# Refining a nanobody against the BTB domain of ABTB1

The target is the BTB domain of human ankyrin repeat and BTB/POZ domain-containing protein 1: SDVVFVVHGKPFRVHRCVLGARSAYFANMLDTKWKGKSVVVLRHPLINPVAFGALLQYLYTGRLDIGV

The starting binder is a nanobody: QVQLVESGGGLVQAGASLRLSCAASGSYDDDDLRFMGWYRQAPGKQRELVAAIIVNYGIPNYADSVKGRFTISRDRAKNMVYLQMNSLKPEDTAVYYCNFLALGPYGDYDSWGQGTQVTVSS

Computed backbone of the complex, before any changes:
Amino acid sequence: SDVVFVVHGKPFRVHRCVLGARSAYFANMLDTKWKGKSVVVLRHPLINPVAFGALLQYLYTGRLDIGV
Amino acid sequence: QVQLVESGGGLVQAGASLRLSCAASGSYDDDDLRFMGWYRQAPGKQRELVAAIIVNYGIPNYADSVKGRFTISRDRAKNMVYLQMNSLKPEDTAVYYCNFLALGPYGDYDSWGQGTQVTVSS
């Protein structure tokens, strides 16, 4: 991994290229507000660890775990 | 700016079902991370998240108190989000507010509906 997202205190170790390839939002943010950062802290209530984990599953595999 | 129109609230008996609808209109950046969902507020309580969906990908999230009973879904073609509320309990009584949230590199934007009353009698 090359970046850590800390979401409501829970760390997620991820790769910039994976997030940016399938999400315009992450591509834009990694090129602007998060450019050069190795740690990104997310505090928004709707970006909680469960939602973020499901998003990452989708961005990495193209599939979503329906049980989340 | 996004405008929200809610519908589907009402008075029902415990155990019944209701379906809330929220229509979004207006403009937003397609590249933003976008959420739609419902919060609720009962008298004397703080507003709490009920369910939300990441509009970009259809990824749902639920409060523990409604898991297994409520289902959030989207219709991308109609810019609609639905909350199917099954097995309703008196404690689900509240004003339900639709919420739209867009997160982007140049700022965040949110919008709220005016609310729809859901009342569940025992």

Residues are numbered sequentially along each chain, without an antibody numbering scheme. All structures and binding effects here are predictions, and nothing has been measured.

The site is largely hydrophobic. Target helices present Tyr25 to binder Leu33, Met29 to binder Pro105, and Leu55 to binder Tyr57 and Ile59. A target loop presents His44 to binder Leu101, and Leu46 and Ile47 to binder Phe35. Each design is made from, and compared with, the best one so far, called the reference.

## 1. Leu103Val

Leu103Val, in CDR3, lowers predicted affinity relative to the starting nanobody. Leucine rests against target Tyr25 and Ile47, whereas the shorter valine reaches only Tyr25. Binder Asp31 also loses its contact with target Ala24 and its backbone hydrogen bond to Tyr25, so the cost may extend beyond the mutated residue.

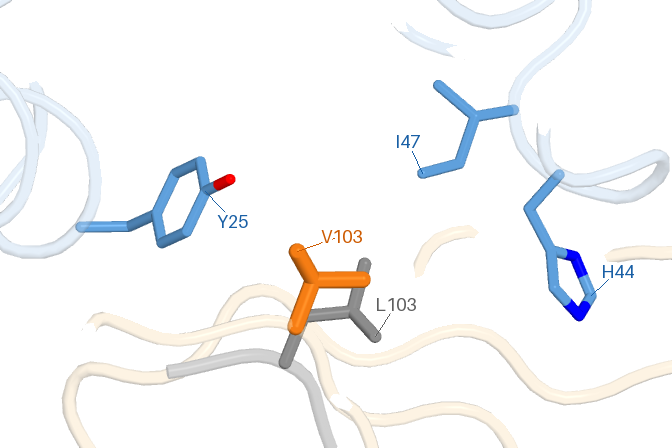
Leu103Val, with the old side chain in gray, the new one in orange, and target Tyr25, His44 and Ile47 in blue. The close-ups each come from a single predicted structure, whose polar contacts are dashed; the description keeps to bonds found in a majority of the models.

## 2. Leu33Met/Asp110Glu

With Leu33Met/Asp110Glu, predicted affinity is higher, and this design becomes the reference. In CDR1, methionine keeps leucine's contact with target Tyr25 and adds Leu55, plausibly because it is longer and more flexible. Neither acid at CDR3 position 110 holds a steady contact. CDR2 gains contacts with target Leu46, Asn48 and Ala51, while binder Leu103 leaves target Ile47. The two mutations' contributions cannot be separated.

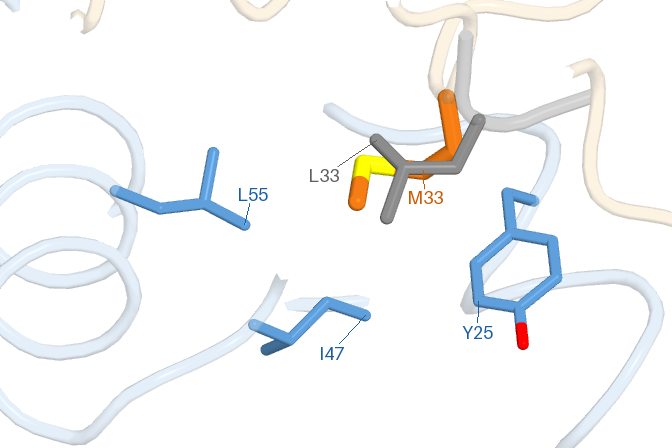
Leu33Met beside target Tyr25, Ile47 and Leu55.

## 3. Phe35Leu/Ile59Val

Phe35Leu/Ile59Val is expected to be a much weaker binder. At CDR1 position 35, leucine retains target Leu46 but loses Ile47. At CDR2 position 59, valine retains target Ala54, Leu55 and Leu64 but loses Ala51. Both side chains remain hydrophobic, which suggests that size matters at one or both positions.

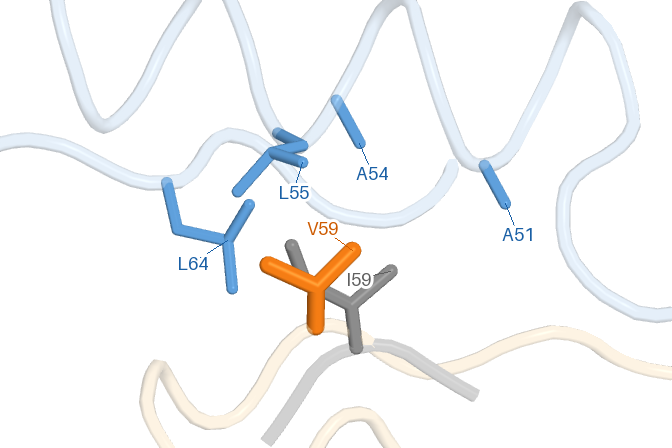
Ile59Val among target Ala51, Ala54, Leu55 and Leu64.

## 4. Leu101Asp/Leu103Phe

The CDR3 pair Leu101Asp/Leu103Phe makes binding less likely, by the model. Leu101 only grazes target His44 and Leu46, while aspartate hydrogen-bonds to His44. Phenylalanine adds target His44 and Ile47 to the existing Tyr25 contact. Binder Asn61, however, loses its hydrogen bond to target Asn48. The cost of drawing a charge out of water beside a hydrophobic loop may outweigh the new contacts.

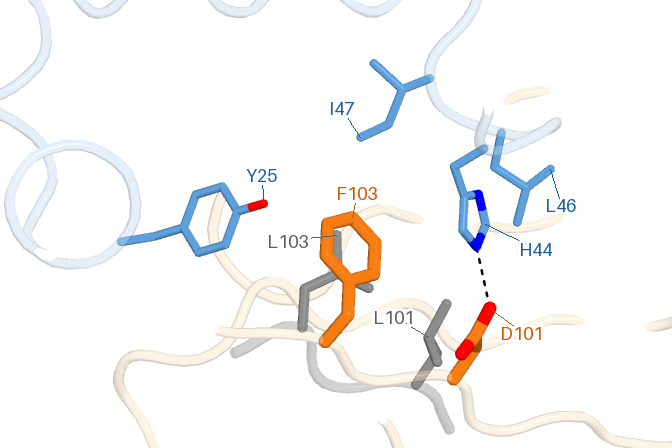
Leu101Asp/Leu103Phe with target Tyr25, His44, Leu46 and Ile47.

## 5. Tyr57Leu/Pro105Val

Predicted affinity falls sharply with Tyr57Leu/Pro105Val. The CDR2 tyrosine spans target Leu55, Tyr58 and Leu59, of which leucine keeps only Tyr58. In CDR3, valine touches target Asn28 just as proline does. Losing the broad ring is a plausible cause, although removing proline may also loosen CDR3.

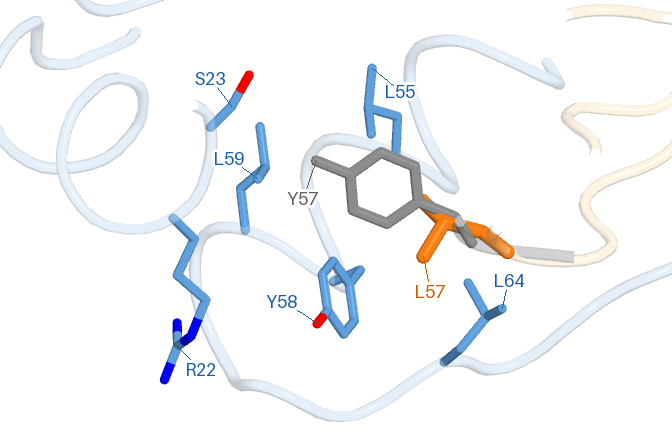
Tyr57Leu with nearby target residues, including Leu55, Tyr58 and Leu59.

## 6. Asn61Thr

Asn61Thr, in CDR2, is expected to give a stronger binder and is carried forward. Asparagine's hydrogen bond to target Asn48 gives way to light contact with Leu46, Asn48 and Ala51, and binder Pro105 parts from target Asn28. These contacts do not explain the gain, though a compact, partly nonpolar threonine may sit more easily here.

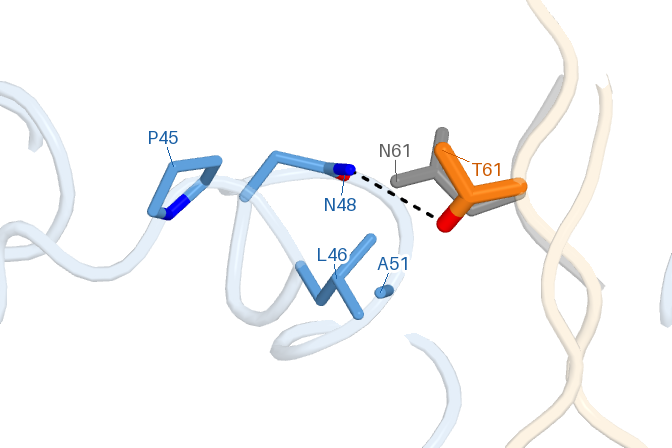
Asn61Thr near target Pro45, Leu46, Asn48 and Ala51.

## 7. Pro105Glu

Pro105Glu leaves predicted affinity about the same, so the reference keeps proline. Glutamate gives up contact with target Met29 but preserves the backbone hydrogen bond to target Lys33. The proline ring therefore seems dispensable at this CDR3 position.

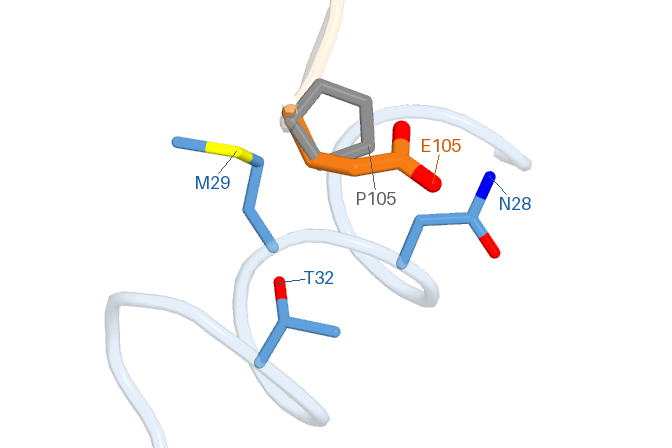
Pro105Glu beside target Asn28, Met29 and Thr32.

## 8. Ala52Arg/Tyr57Leu

By the model, Ala52Arg/Tyr57Leu is far less likely to bind. In the reference CDR2, Ala52 lies against target Leu46, and Tyr57 against target Leu55, Tyr58 and Leu59. The variant cannot be placed reliably, so its contacts are unknown. A bulky charge in a small hydrophobic space and the missing ring could both contribute.

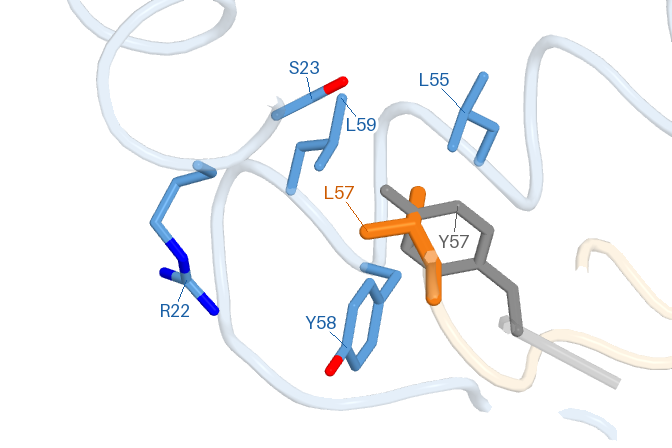
Tyr57Leu with target Arg22, Ser23, Leu55, Tyr58 and Leu59.

## 9. Gly107Asp

Predicted affinity is essentially unchanged by Gly107Asp, which is not kept. Neither residue at this CDR3 position engages the target consistently, which probably explains why the added charge is tolerated.

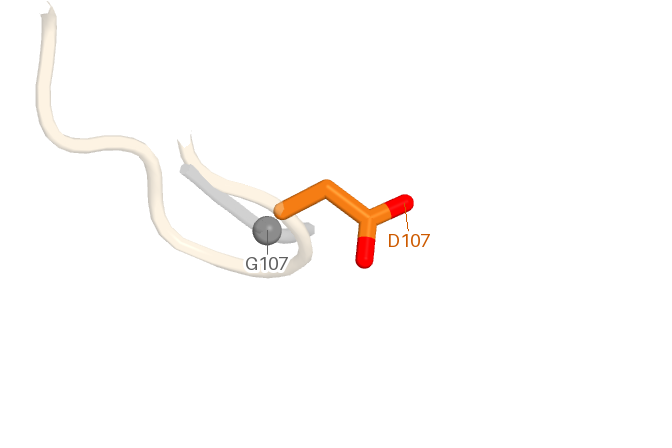
Gly107Asp, with no target residue close enough to draw.

## 10. Asp32Ile/Asn56Asp

Asp32Ile/Asn56Asp raises predicted affinity and becomes the reference. In CDR1, Asp32 hydrogen-bonds to target Ser23 and the backbone of Ala24 and Tyr25, whereas isoleucine merely brushes Tyr25. CDR2 position 56 has no lasting contact before or after. The contacts do not account for the improvement, and neither mutation can be credited alone.

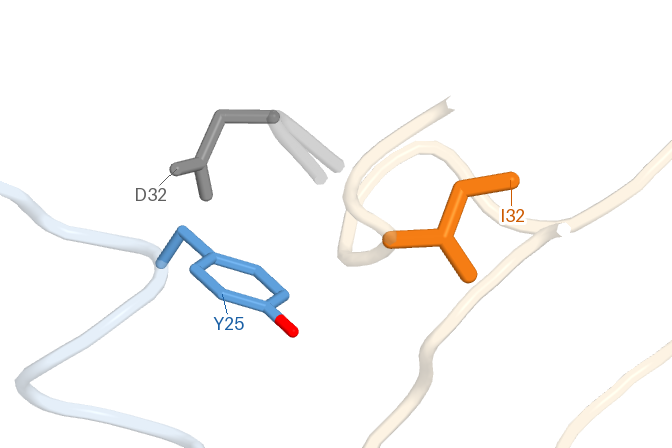
Asp32Ile near target Tyr25, with the old binder laid onto the new pose.

## 11. Tyr57Ile

On its own, Tyr57Ile gives a much lower predicted affinity. Tyrosine lies against target Leu55 and Tyr58, but isoleucine meets target Leu64 instead, and the nanobody shifts. Binder Ile54 and Ile59 both lose target Leu55, and new contacts with target Pro45, Asn48 and Val50 do not compensate. Tyr57 appears to help seat CDR2 on this helix.

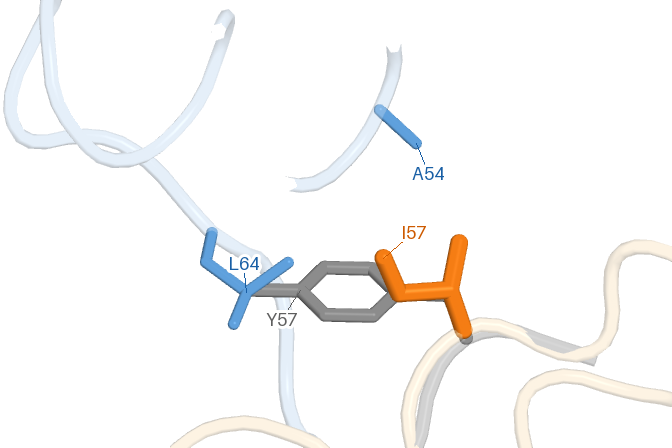
Tyr57Ile near target Ala54 and Leu64, with the old binder laid onto the new pose.

## 12. Ile59Ser/Glu110Gln

Ile59Ser/Glu110Gln makes binding far less likely in the model. Reference Ile59 nestles among target Ala51, Ala54, Leu55, Leu64 and Ile66, and binder Glu110 now hydrogen-bonds to target His44. No dependable arrangement emerges for the variant. Small, polar serine is probably a poor match for that hydrophobic patch, though the lost charge at 110 may also matter.

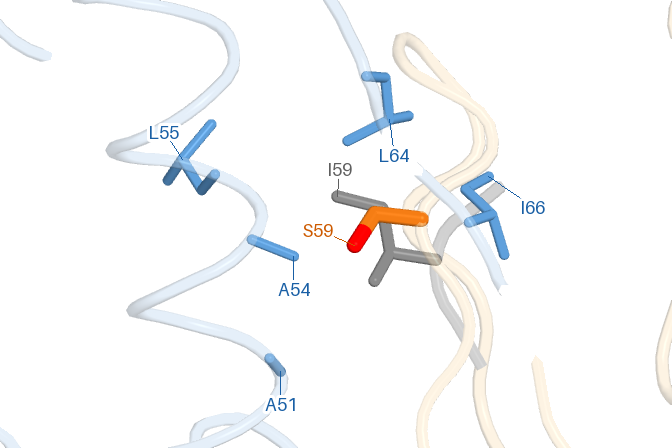
Ile59Ser with target Ala51, Ala54, Leu55, Leu64 and Ile66.

## 13. Gly104Ser

A weaker binder is expected from Gly104Ser, in CDR3. Both residues only skim target Met29 and Lys33, and binder Met33 gains target Phe26, so the contacts offer no clear reason. Glycine may permit a loop shape that serine disfavors.

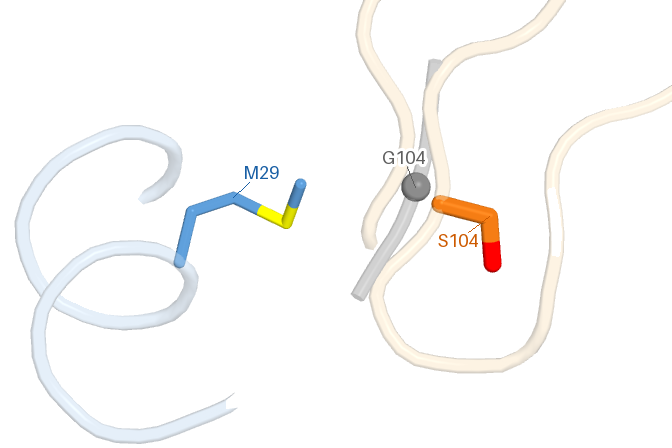
Gly104Ser beside target Met29.

## 14. Phe35Glu/Thr61Tyr

With Phe35Glu/Thr61Tyr, the model finds binding much less likely. In the reference, Phe35 covers target Leu46 and Ile47, and Thr61 fits against target Asn48 and Ala51. The variant's position on the target is uncertain. Glutamate would put a charge against nonpolar side chains, and tyrosine may be too large for threonine's place.

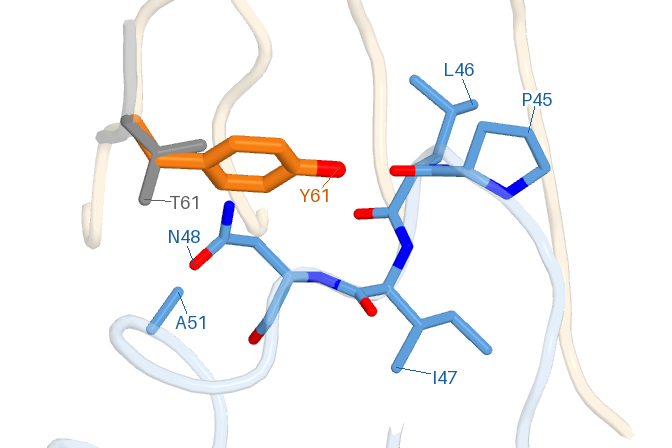
Thr61Tyr near target Pro45, Leu46, Ile47, Asn48 and Ala51, with the variant laid onto the earlier pose.

## 15. Ile54Asp/Phe100Tyr

Predicted affinity is far lower for Ile54Asp/Phe100Tyr. In CDR2, Ile54 presses against target Ala51 and Leu55, while aspartate hardly reaches Leu55. Binder Pro60 also loses target Ile66. Either ring at CDR3 position 100 makes only marginal contact with target Leu46, so the charge facing the helix is the likelier cause, though it is not isolated.

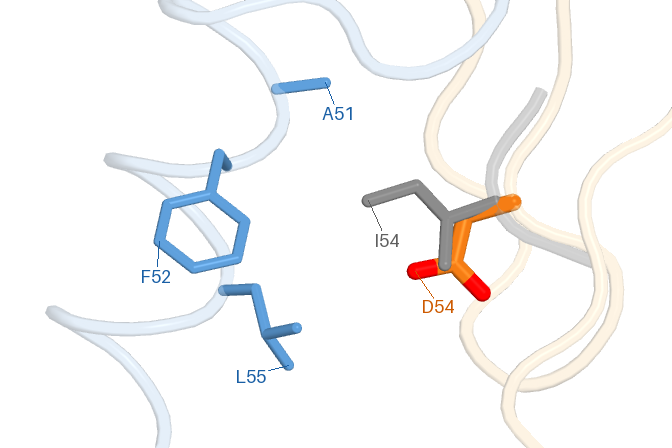
Ile54Asp beside target Ala51, Phe52 and Leu55.

## 16. Gly37Asn

Gly37Asn, at the end of CDR1, lowers predicted affinity. Both residues sit at the fringe of target Leu46, but the surrounding contacts rearrange. Despite gains elsewhere, binder Met33, Phe35 and Ile54 lose target Leu55, Ile47 and Ala51, respectively. Adding a side chain here may displace its neighbors.

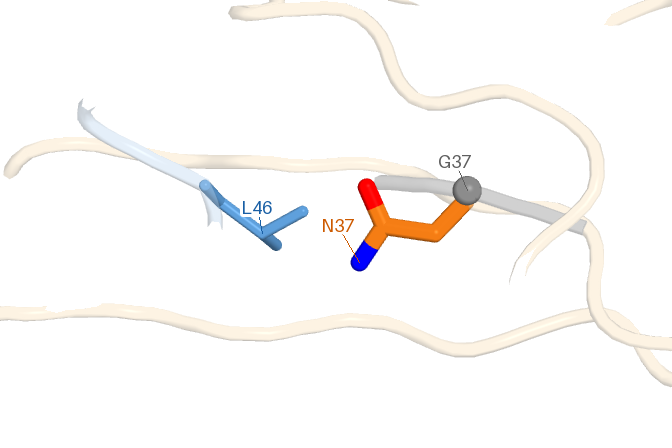
Gly37Asn near target Leu46, with the old binder laid onto the new pose.

## 17. Ile54Gln/Tyr57Phe

Ile54Gln/Tyr57Phe is expected to bind far more weakly. Glutamine loses isoleucine's hold on target Ala51 and Leu55. Phenylalanine keeps target Leu55 and Tyr58 and adds Ala54 and Leu64. The nanobody shifts, however, separating binder Ile59 from target Leu55 and Leu64, and binder Phe35 from target Ile47. A ring at 57 is evidently not enough, and the polar residue at 54, the missing hydroxyl or both may be responsible.

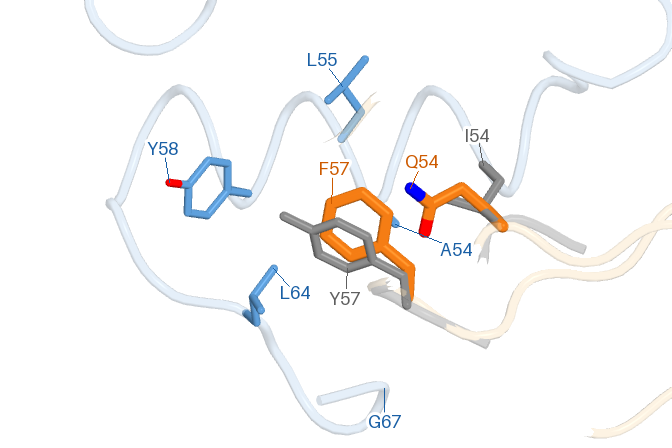
Ile54Gln/Tyr57Phe near target Ala54, Leu55, Tyr58 and Leu64, with the old binder laid onto the new pose.

## 18. Ile54Leu

For Ile54Leu, predicted affinity is lower. Leucine keeps target Leu55 but misses Ala51. Binder Met33 trades target Leu55 for Phe26, and binder Phe35 and Thr61 lose target Ile47 and Asn48, although contacts form at target Leu46. Since the two side chains are equal in size and similarly hydrophobic, the position of the branch seems to matter.

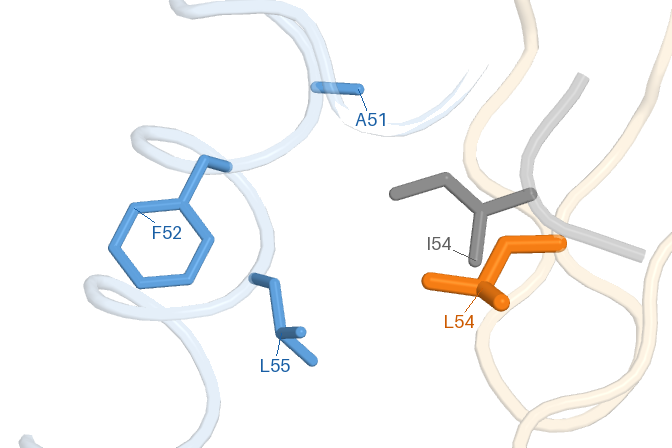
Ile54Leu beside target Ala51, Phe52 and Leu55.

## What this target wants from a binder

Design 10 is the best overall. It carries Asp32Ile/Leu33Met/Asn56Asp/Asn61Thr/Asp110Glu, its interface is modelled with confidence, and its predicted affinity is much higher than that of the starting nanobody.

Its sequence is: QVQLVESGGGLVQAGASLRLSCAASGSYDDDIMRFMGWYRQAPGKQRELVAAIIVDYGIPTYADSVKGRFTISRDRAKNMVYLQMNSLKPEDTAVYYCNFLALGPYGDYESWGQGTQVTVSS

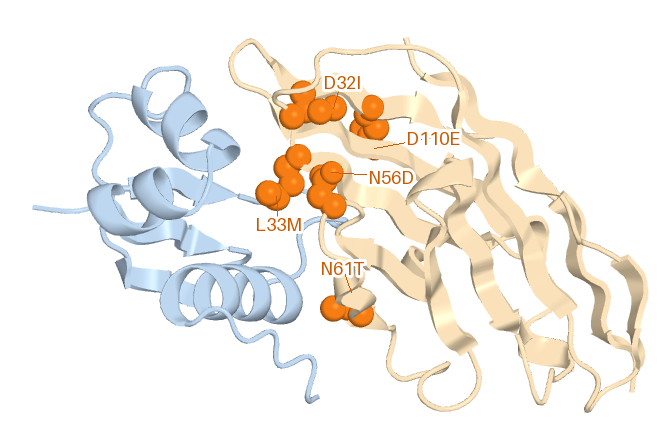
The final complex, with the target in pale blue, the binder in pale orange and the side chains that differ from the start as orange spheres.

The predictions favor a closely fitted hydrophobic surface around target Leu55. Binder CDR2 supplies most of it, with isoleucine at 54, tyrosine at 57 reaching target Tyr58, and isoleucine at 59 extending to target Leu64 and Ile66. In CDR1, flexible Met33 bridges target Tyr25 and Leu55, and aromatic Phe35 covers target Leu46 and Ile47. Single mutations support binder Ile54 and Tyr57, as well as compact Thr61 and the reach of Leu103. The evidence for positions 33, 35 and 59 comes from paired mutations.

Acidic residues fit where the target offers polar partners: binder Asp31, Asp108 and Glu110 meet target Asn28, Lys33 and His44, respectively. Binder positions 105 and 107 tolerate an acid without predicted benefit.

The predictions argue against shrinking or reshaping the central hydrophobic side chains, replacing them with polar or charged ones, and adding side chains at binder Gly37 or Gly104. They favor preserving that hydrophobic fit over simply adding hydrogen bonds.